Interviewer: The target is an ArsR/SmtB family transcription factor from the Rhizobium/Agrobacterium group: MRDFTFHPKNASALLNLLAHPARLRVLELVSETEWDVNSLATAVGLKQSALSQHLKKLRDAELVETRRDRQTVLYFCRQEAVGKILKTLRALAHLQGEKRFRRD

The starting binder is a nanobody, numbered sequentially along its chain: EVQLVESGGGLVQPGGSLRLSCAASGFTFDGAFYIGWVRRAPGKGEELVARIALLIGSTSYADSVKGRFTISADISKNTAYLQMNSLRVEDTAVYYCARLSQPEDGEALTVDYWGQGTLVTVSS

Structure prediction before any mutation:
């Protein structure tokens, strides 16, 4: 079994992949449930062509996966690492919000 | 100019082991893509035996080799490996290193770049 180890170059590449609001939003949505491309494009606020470019980047990293349900392609994410990253980002935002309120 | 150069093939007895290496140039192992090993046996089609998603390190294997083969990568050496244990005569093939991508509709990865191949012969 191959162990996943921390390497600065790969960690940097992962962070660069996540460094786009649309890709973060896609990951939030597909981590909760499965989505077809049309519904996902609407939820993210993008045209399907722009979303497809983001989805390709995520697919080639295996951050998202697909399955076919008849004629529909459904996107989902089963990577625990994505869930942990999103949880950390939410926690940081919460701490920043608490800091603002305390300053007054 | 992407290049993938395999080494480590040869003749081995059934039950033996070999380790294949795939040295990459023209790109680094810090990107969003897959590296895999595809084999071609005489008179048979292509089989993706193992692949690794380089960014997150996840692996998968063909049922025919599960538990016997292990794919790995050394990012500092820009090199992927296939450890082949408990080799069988039916593992005899030319083994190609490949850089792959995931099509939207597919359960199968697409080969974007092929290596030259290295022959593995398993024979008593």
């Amino acid at each position: 079994m191959r162990d996943f180890t921390f390497h600065p170059k790969n960690a940097s590449a992962l962070l660069n992949l996540l460094a786009h609001p649309a890709r973060l939003r896609v990951l939030e949505l597909v981590s909760e449930t499965e989505w077809d491309v049309n519904s996902l494009a609407t939820a993210v606020g993008l045209k399907q062509s722009a979303l497809s470019q983001h989805l390709k980047k995520l697919r080639d990293a295996e951050l998202v996966e697909t399955r076919r349900d008849r004629q529909t392609v459904l996107y989902f994410c089963r990577q625990e690492a994505v869930g942990k990253i999103l949880k950390t980002l939410r926690a940081l935002a919460h701490l920043q919000g608490e800091k603002r309120f305390r300053r007054d | 100019e992407v290049q993938l150069v395999e080494s480590g093939g040869g003749l081995v007895q059934p039950g033996g082991s070999l380790r294949l290496s795939c040295a990459a140039s023209g790109f680094t192992f810090d990107g969003a893509f897959y590296i895999g090993w595809v084999r071609r046996a005489p008179g048979k089609g292509e089989e993706l035996v193992a692949r690794i998603a380089l960014l997150i390190g996840s692996t998968s294997y063909a049922d025919s080799v599960k538990g016997r083969f292990t794919i790995s990568a050394d990012i500092s050496k820009n090199t992927a490996y296939l450890q082949m244990n408990s080799l069988r005569v039916e593992d005899t093939a030319v083994y190609y290193c490949a850089r792959l991508s995931q099509p939207e509709d597919g359960e199968a990865l697409t080969v974007d770049y092929w290596g030259q191949g290295t022959l593995v012969t398993v024979s008593s």

How does it sit?

Designer: Mostly against helices and an adjoining loop. CDR1 lies over target D60 and A61, while CDR3 reaches target R59, T66 and Y75. CDR2 surrounds target E62 and sets its own L55 on the target's hydrophobic patch of A13, L14, L17 and A61. All structures and binding outcomes here are computed predictions, not measurements. Each mutant is compared with the incumbent, the best design so far.

Interviewer: What's the binding outcome of Y34->D in CDR1?

Designer: A large predicted reduction. Binder Y34 rests against target D60 and E62 and hydrogen-bonds to the R59 backbone. The mutant has no reliable placement, plausibly because aspartate removes the ring and brings negative charge beside two acids.

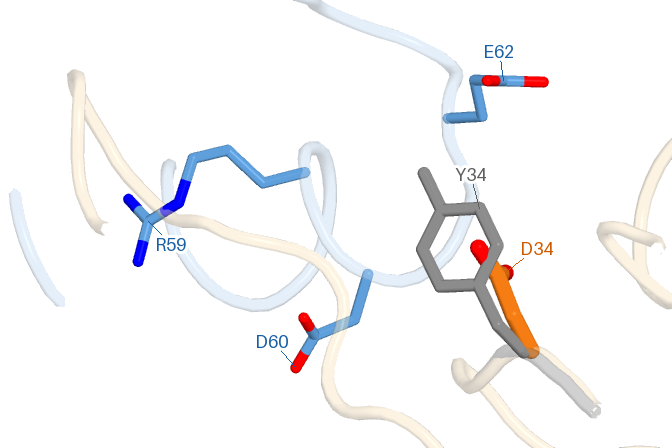
Y34->D overlaid on the incumbent's pose, with the old side chain gray, the new one orange and target R59, D60 and E62 blue. Only one of the repeated predictions is pictured each time, with dashes for its possible hydrogen bonds; the text follows the consensus of the predictions, so the two can differ.

Interviewer: Is A32->R with F33->N worth it?

Designer: Probably not; predicted binding falls sharply. Binder A32 fits against target D60 and A61, and binder F33 shares a backbone hydrogen bond with that aspartate. Arginine may be too bulky, but the pose becomes uncertain and neither mutation is isolated.

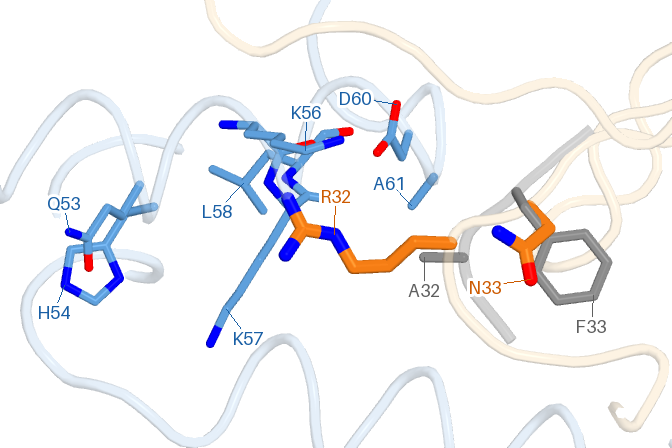
A32->R and F33->N overlaid on the incumbent's pose, near target K57, D60 and A61.

Interviewer: Would R51->P with P103->L be a gain or a loss?

Designer: A heavy predicted loss, with no dependable pose. Proline cannot keep binder R51's salt bridge to target E62 and may distort the backbone. Binder P103 only grazes target R59, but could help shape CDR3.

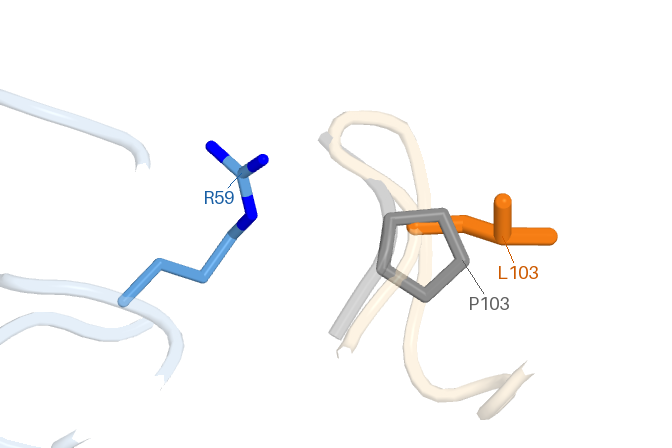
P103->L beside target R59.

Interviewer: The D105->G mutant and the incumbent bind about equally. True or false?

Designer: False; it is predicted to bind better and becomes the incumbent. Binder D105 hardly reaches target R68 and V73, whereas G105's backbone hydrogen-bonds to target T66. Binder E104 gives up its own bond to that threonine and settles against target V73. Glycine's flexibility probably permits a closer fit.

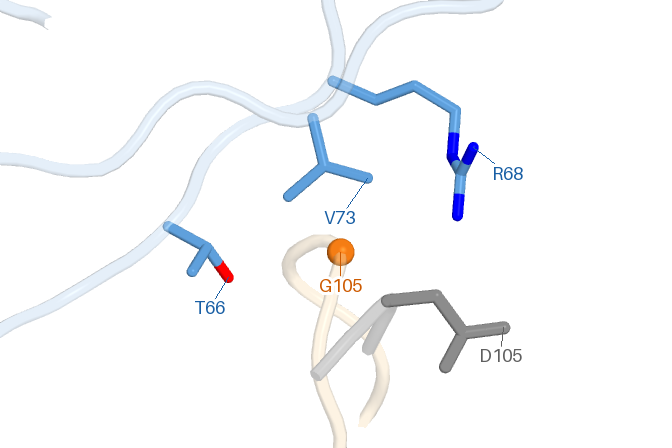
D105->G with target T66, R68 and V73.

Interviewer: Is R51->K with E104->I likely to hurt?

Designer: Yes, it is expected to hurt badly, and no clear pose emerges. Binder E104 lies against target R59, V73 and Y75, making a hydrogen bond to the tyrosine that isoleucine's side chain cannot. Lysine keeps the charge facing target E62 but has less reach. Either could contribute.

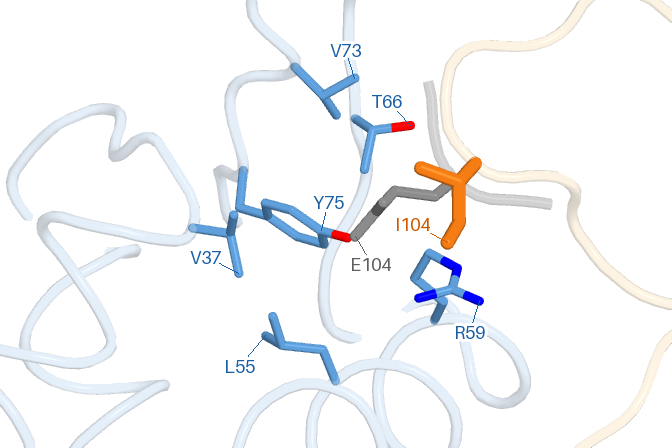
E104->I among target R59, T66, V73 and Y75.

Interviewer: Does G105->S with G106->S favour binding or disfavour it?

Designer: It strongly disfavours predicted binding. Both binder glycines make backbone hydrogen bonds to target T66, and neither serine does. Binder E104 also leaves target V73. This turn may need backbone angles that glycine adopts more easily.

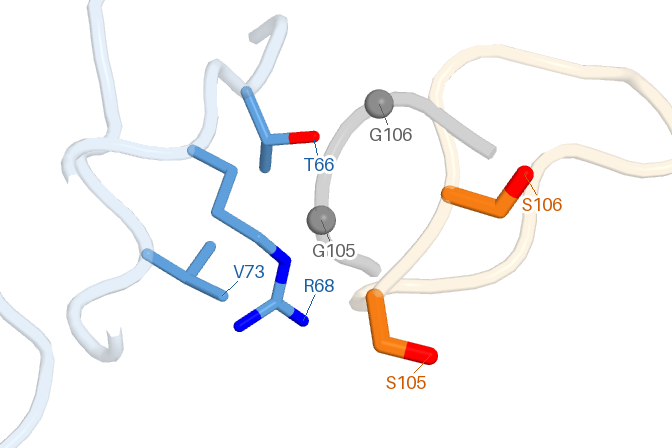
G105->S and G106->S near target T66, R68 and V73.

Interviewer: What comes of R51->Y with Q102->L?

Designer: A steep reduction in predicted binding. Tyrosine cannot form the salt bridge to target E62. Binder Q102 leans on target R59 and makes backbone hydrogen bonds with R59 and D60. Leucine could in principle keep those, but without a trustworthy pose the cause stays open.

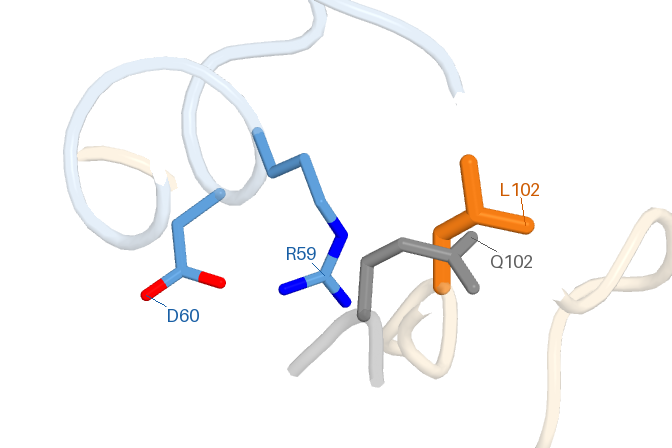
Q102->L beside target R59 and D60.

Interviewer: Is A53->M with L55->R worth making?

Designer: Probably not; computed binding drops greatly, leaving no settled pose. Binder A53 sits near target E62, where methionine may crowd. Replacing binder L55 with arginine puts charge on the target's hydrophobic patch, a likely mismatch.

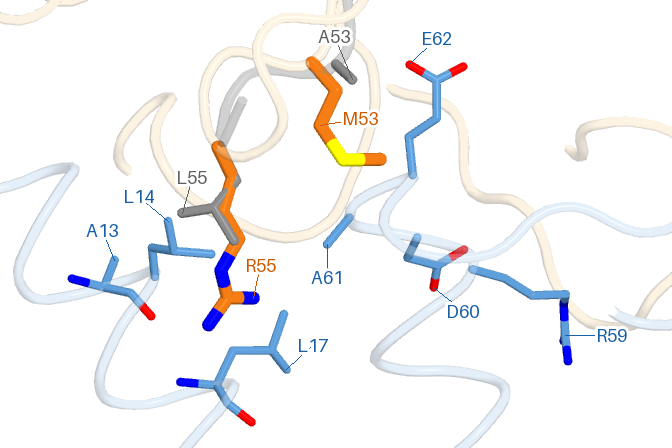
A53->M and L55->R overlaid on the incumbent's pose, with target A13, L14, L17 and E62.

Interviewer: Y34->F with L55->I: gain or loss?

Designer: A predicted gain, and both carry forward. Binder F34 loses the hydrogen bond to target R59 but stays against D60 and E62, so the hydroxyl seems dispensable. Binder I55 covers the same patch as leucine, and framework I75 picks up target K9. The fit may be snugger, though neither mutation can take sole credit.

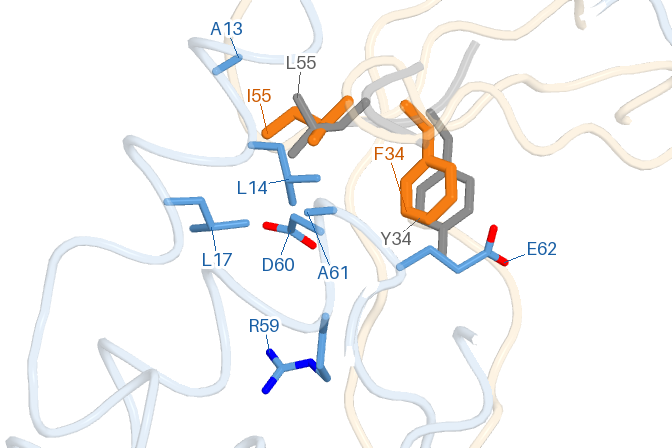
Y34->F and L55->I with target A13, L14, L17, D60 and E62.

Interviewer: I56->L with P103->K leaves binding about equal. True or false?

Designer: False; modelled binding is far worse. Binder residue 56 keeps target Q79 but trades E62 for F4 and L63. Binder K103, like the proline, only brushes the target, while binder G106 loses its bond to target T66. Shifted packing or a looser CDR3 could be responsible.

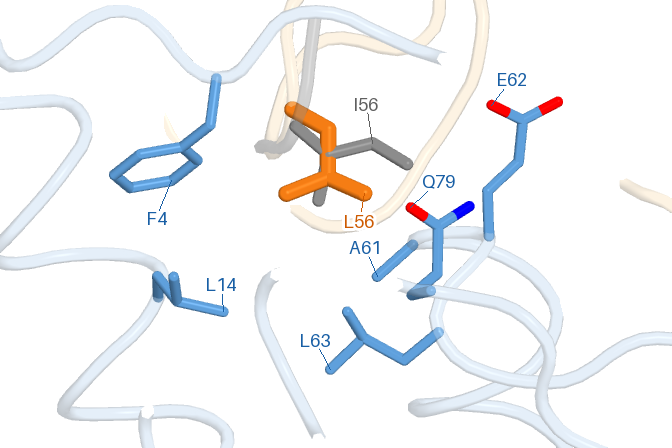
I56->L among target F4, E62, L63 and Q79.

Interviewer: Would F33->Y with R51->Y hurt the interaction?

Designer: No, predicted binding stays about the same, so the incumbent remains. Binder Y33 keeps the backbone bond to target D60, while binder Y51 makes no lasting contact. The salt bridge thus seems dispensable here, which casts suspicion on Q102->L in the earlier pairing.

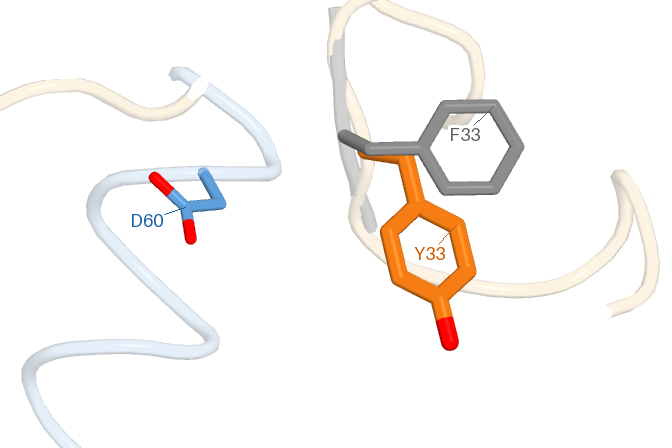
F33->Y beside target D60.

Interviewer: Is binding favoured or disfavoured by F33->M with I55->F?

Designer: Strongly disfavoured, by prediction. Binder M33 keeps the backbone bond, F55 adds target L63, and binder S101 gains a hydrogen bond to target K56. However, binder A32 loses target D60 and A61, and framework I75 loses target K9. The larger ring may prop the surfaces apart, though methionine could share the blame.

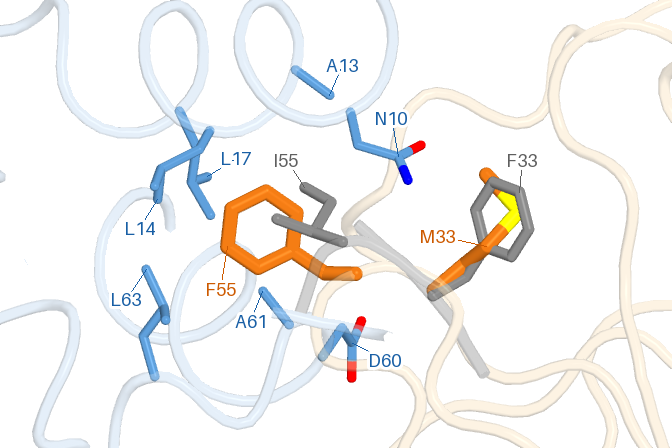
F33->M and I55->F with target A13, L14, L17, D60 and L63.

Interviewer: What's the outcome of A32->P with F33->Y?

Designer: A predicted improvement, making this the incumbent. Binder P32 touches target K57, D60 and A61 as alanine does, and Y33 retains the backbone bond. Binder I55 loses target A61, so contacts don't explain the gain. Proline may stiffen CDR1 helpfully, but the mutations arrive together.

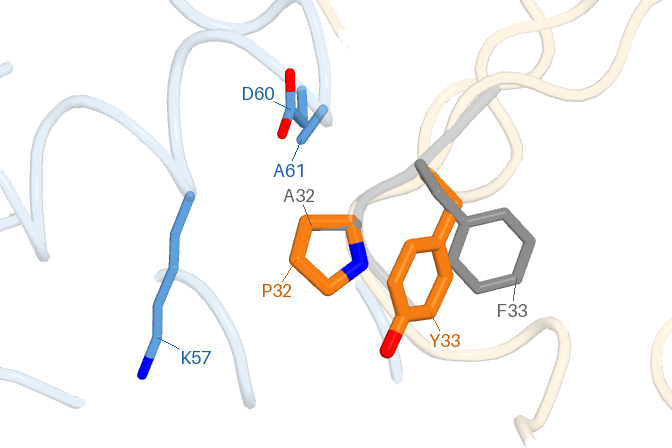
A32->P and F33->Y against target K57, D60 and A61.

Interviewer: And P32->R, is that worth it?

Designer: Probably not; binding is predicted to fall a long way. Arginine gives up proline's packing and merely skims target D60. Binder A53 gains target E62, but framework I75 loses target N10. A long, positive side chain probably fits poorly beside target K57.

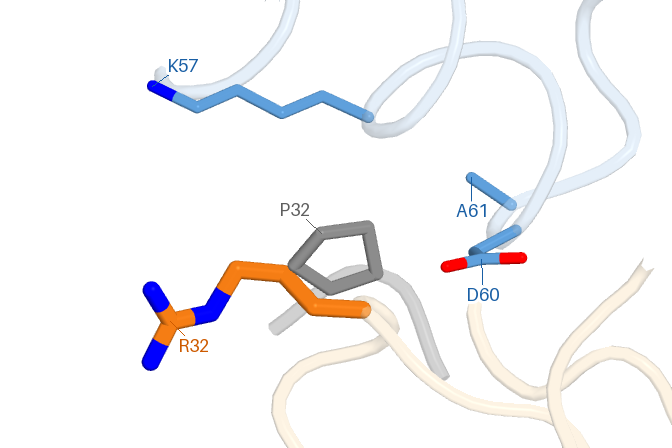
P32->R near target K57, D60 and A61.

Interviewer: Would P32->M be a gain or a loss?

Designer: A large predicted loss. Methionine keeps proline's partners and adds target L17, and binder I55 regains target A61. Those contacts don't account for the drop; compactness or rigidity may matter more here.

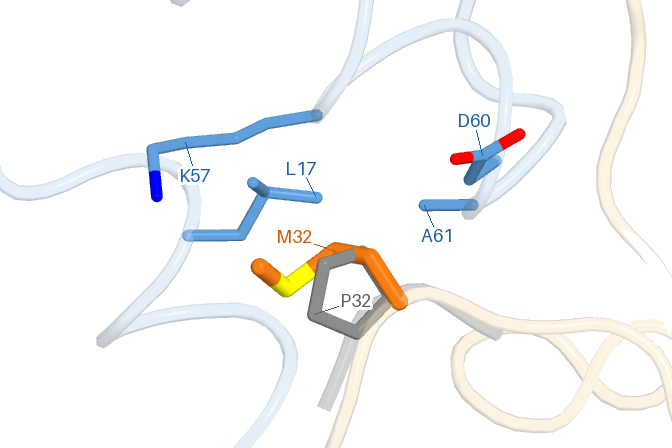
P32->M with target L17, K57, D60 and A61.

Interviewer: The Q102->Y mutant binds about as well as the incumbent. True or false?

Designer: False; it is predicted to bind worse. Tyrosine still rests on target R59 and bonds to D60, but the backbone bond with R59 passes to binder G106. Binder E104 loses its hold on target R59 and Y75, suggesting that the ring displaces CDR3.

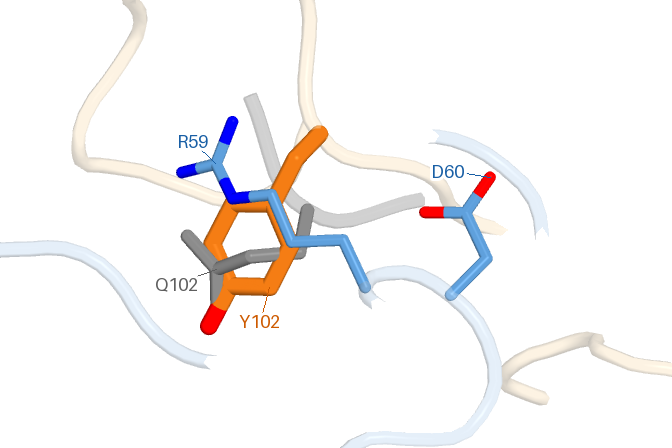
Q102->Y beside target R59 and D60.

Interviewer: Which design ranks best overall?

Designer: The one carrying A32->P, F33->Y, Y34->F, L55->I and D105->G. Its interface is confidently modelled, and its predicted binding is far better than the start's: EVQLVESGGGLVQPGGSLRLSCAASGFTFDGPYFIGWVRRAPGKGEELVARIALIIGSTSYADSVKGRFTISADISKNTAYLQMNSLRVEDTAVYYCARLSQPEGGEALTVDYWGQGTLVTVSS

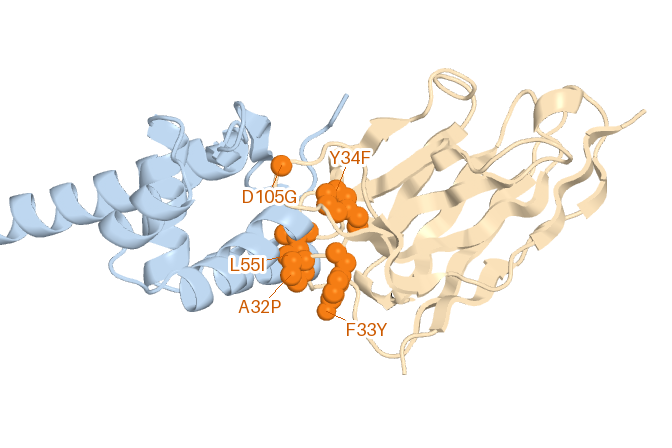
The whole complex, with the target pale blue, the binder pale orange and side chains that differ from the start as orange spheres.

Interviewer: What does this target want from a binder?

Designer: The predictions favour a compact residue at binder position 32, preferably proline, against target K57, D60 and A61. Beside it, they favour a backbone bond from 33 to target D60 and an aromatic ring at 34 over target D60 and E62. Binder 55 suits an aliphatic side chain such as isoleucine on target A13, L14 and L17. Binder R51, I56 and S58 surround target E62, although the salt bridge appears optional.

In CDR3, they favour Q102 against target R59, E104 reaching target Y75, and glycines at 105 and 106 near target T66. They argue against long side chains at binder 32, aspartate at 34 and tyrosine at 102. On the weaker evidence of paired mutations, they also argue against charge or an aromatic ring at 55.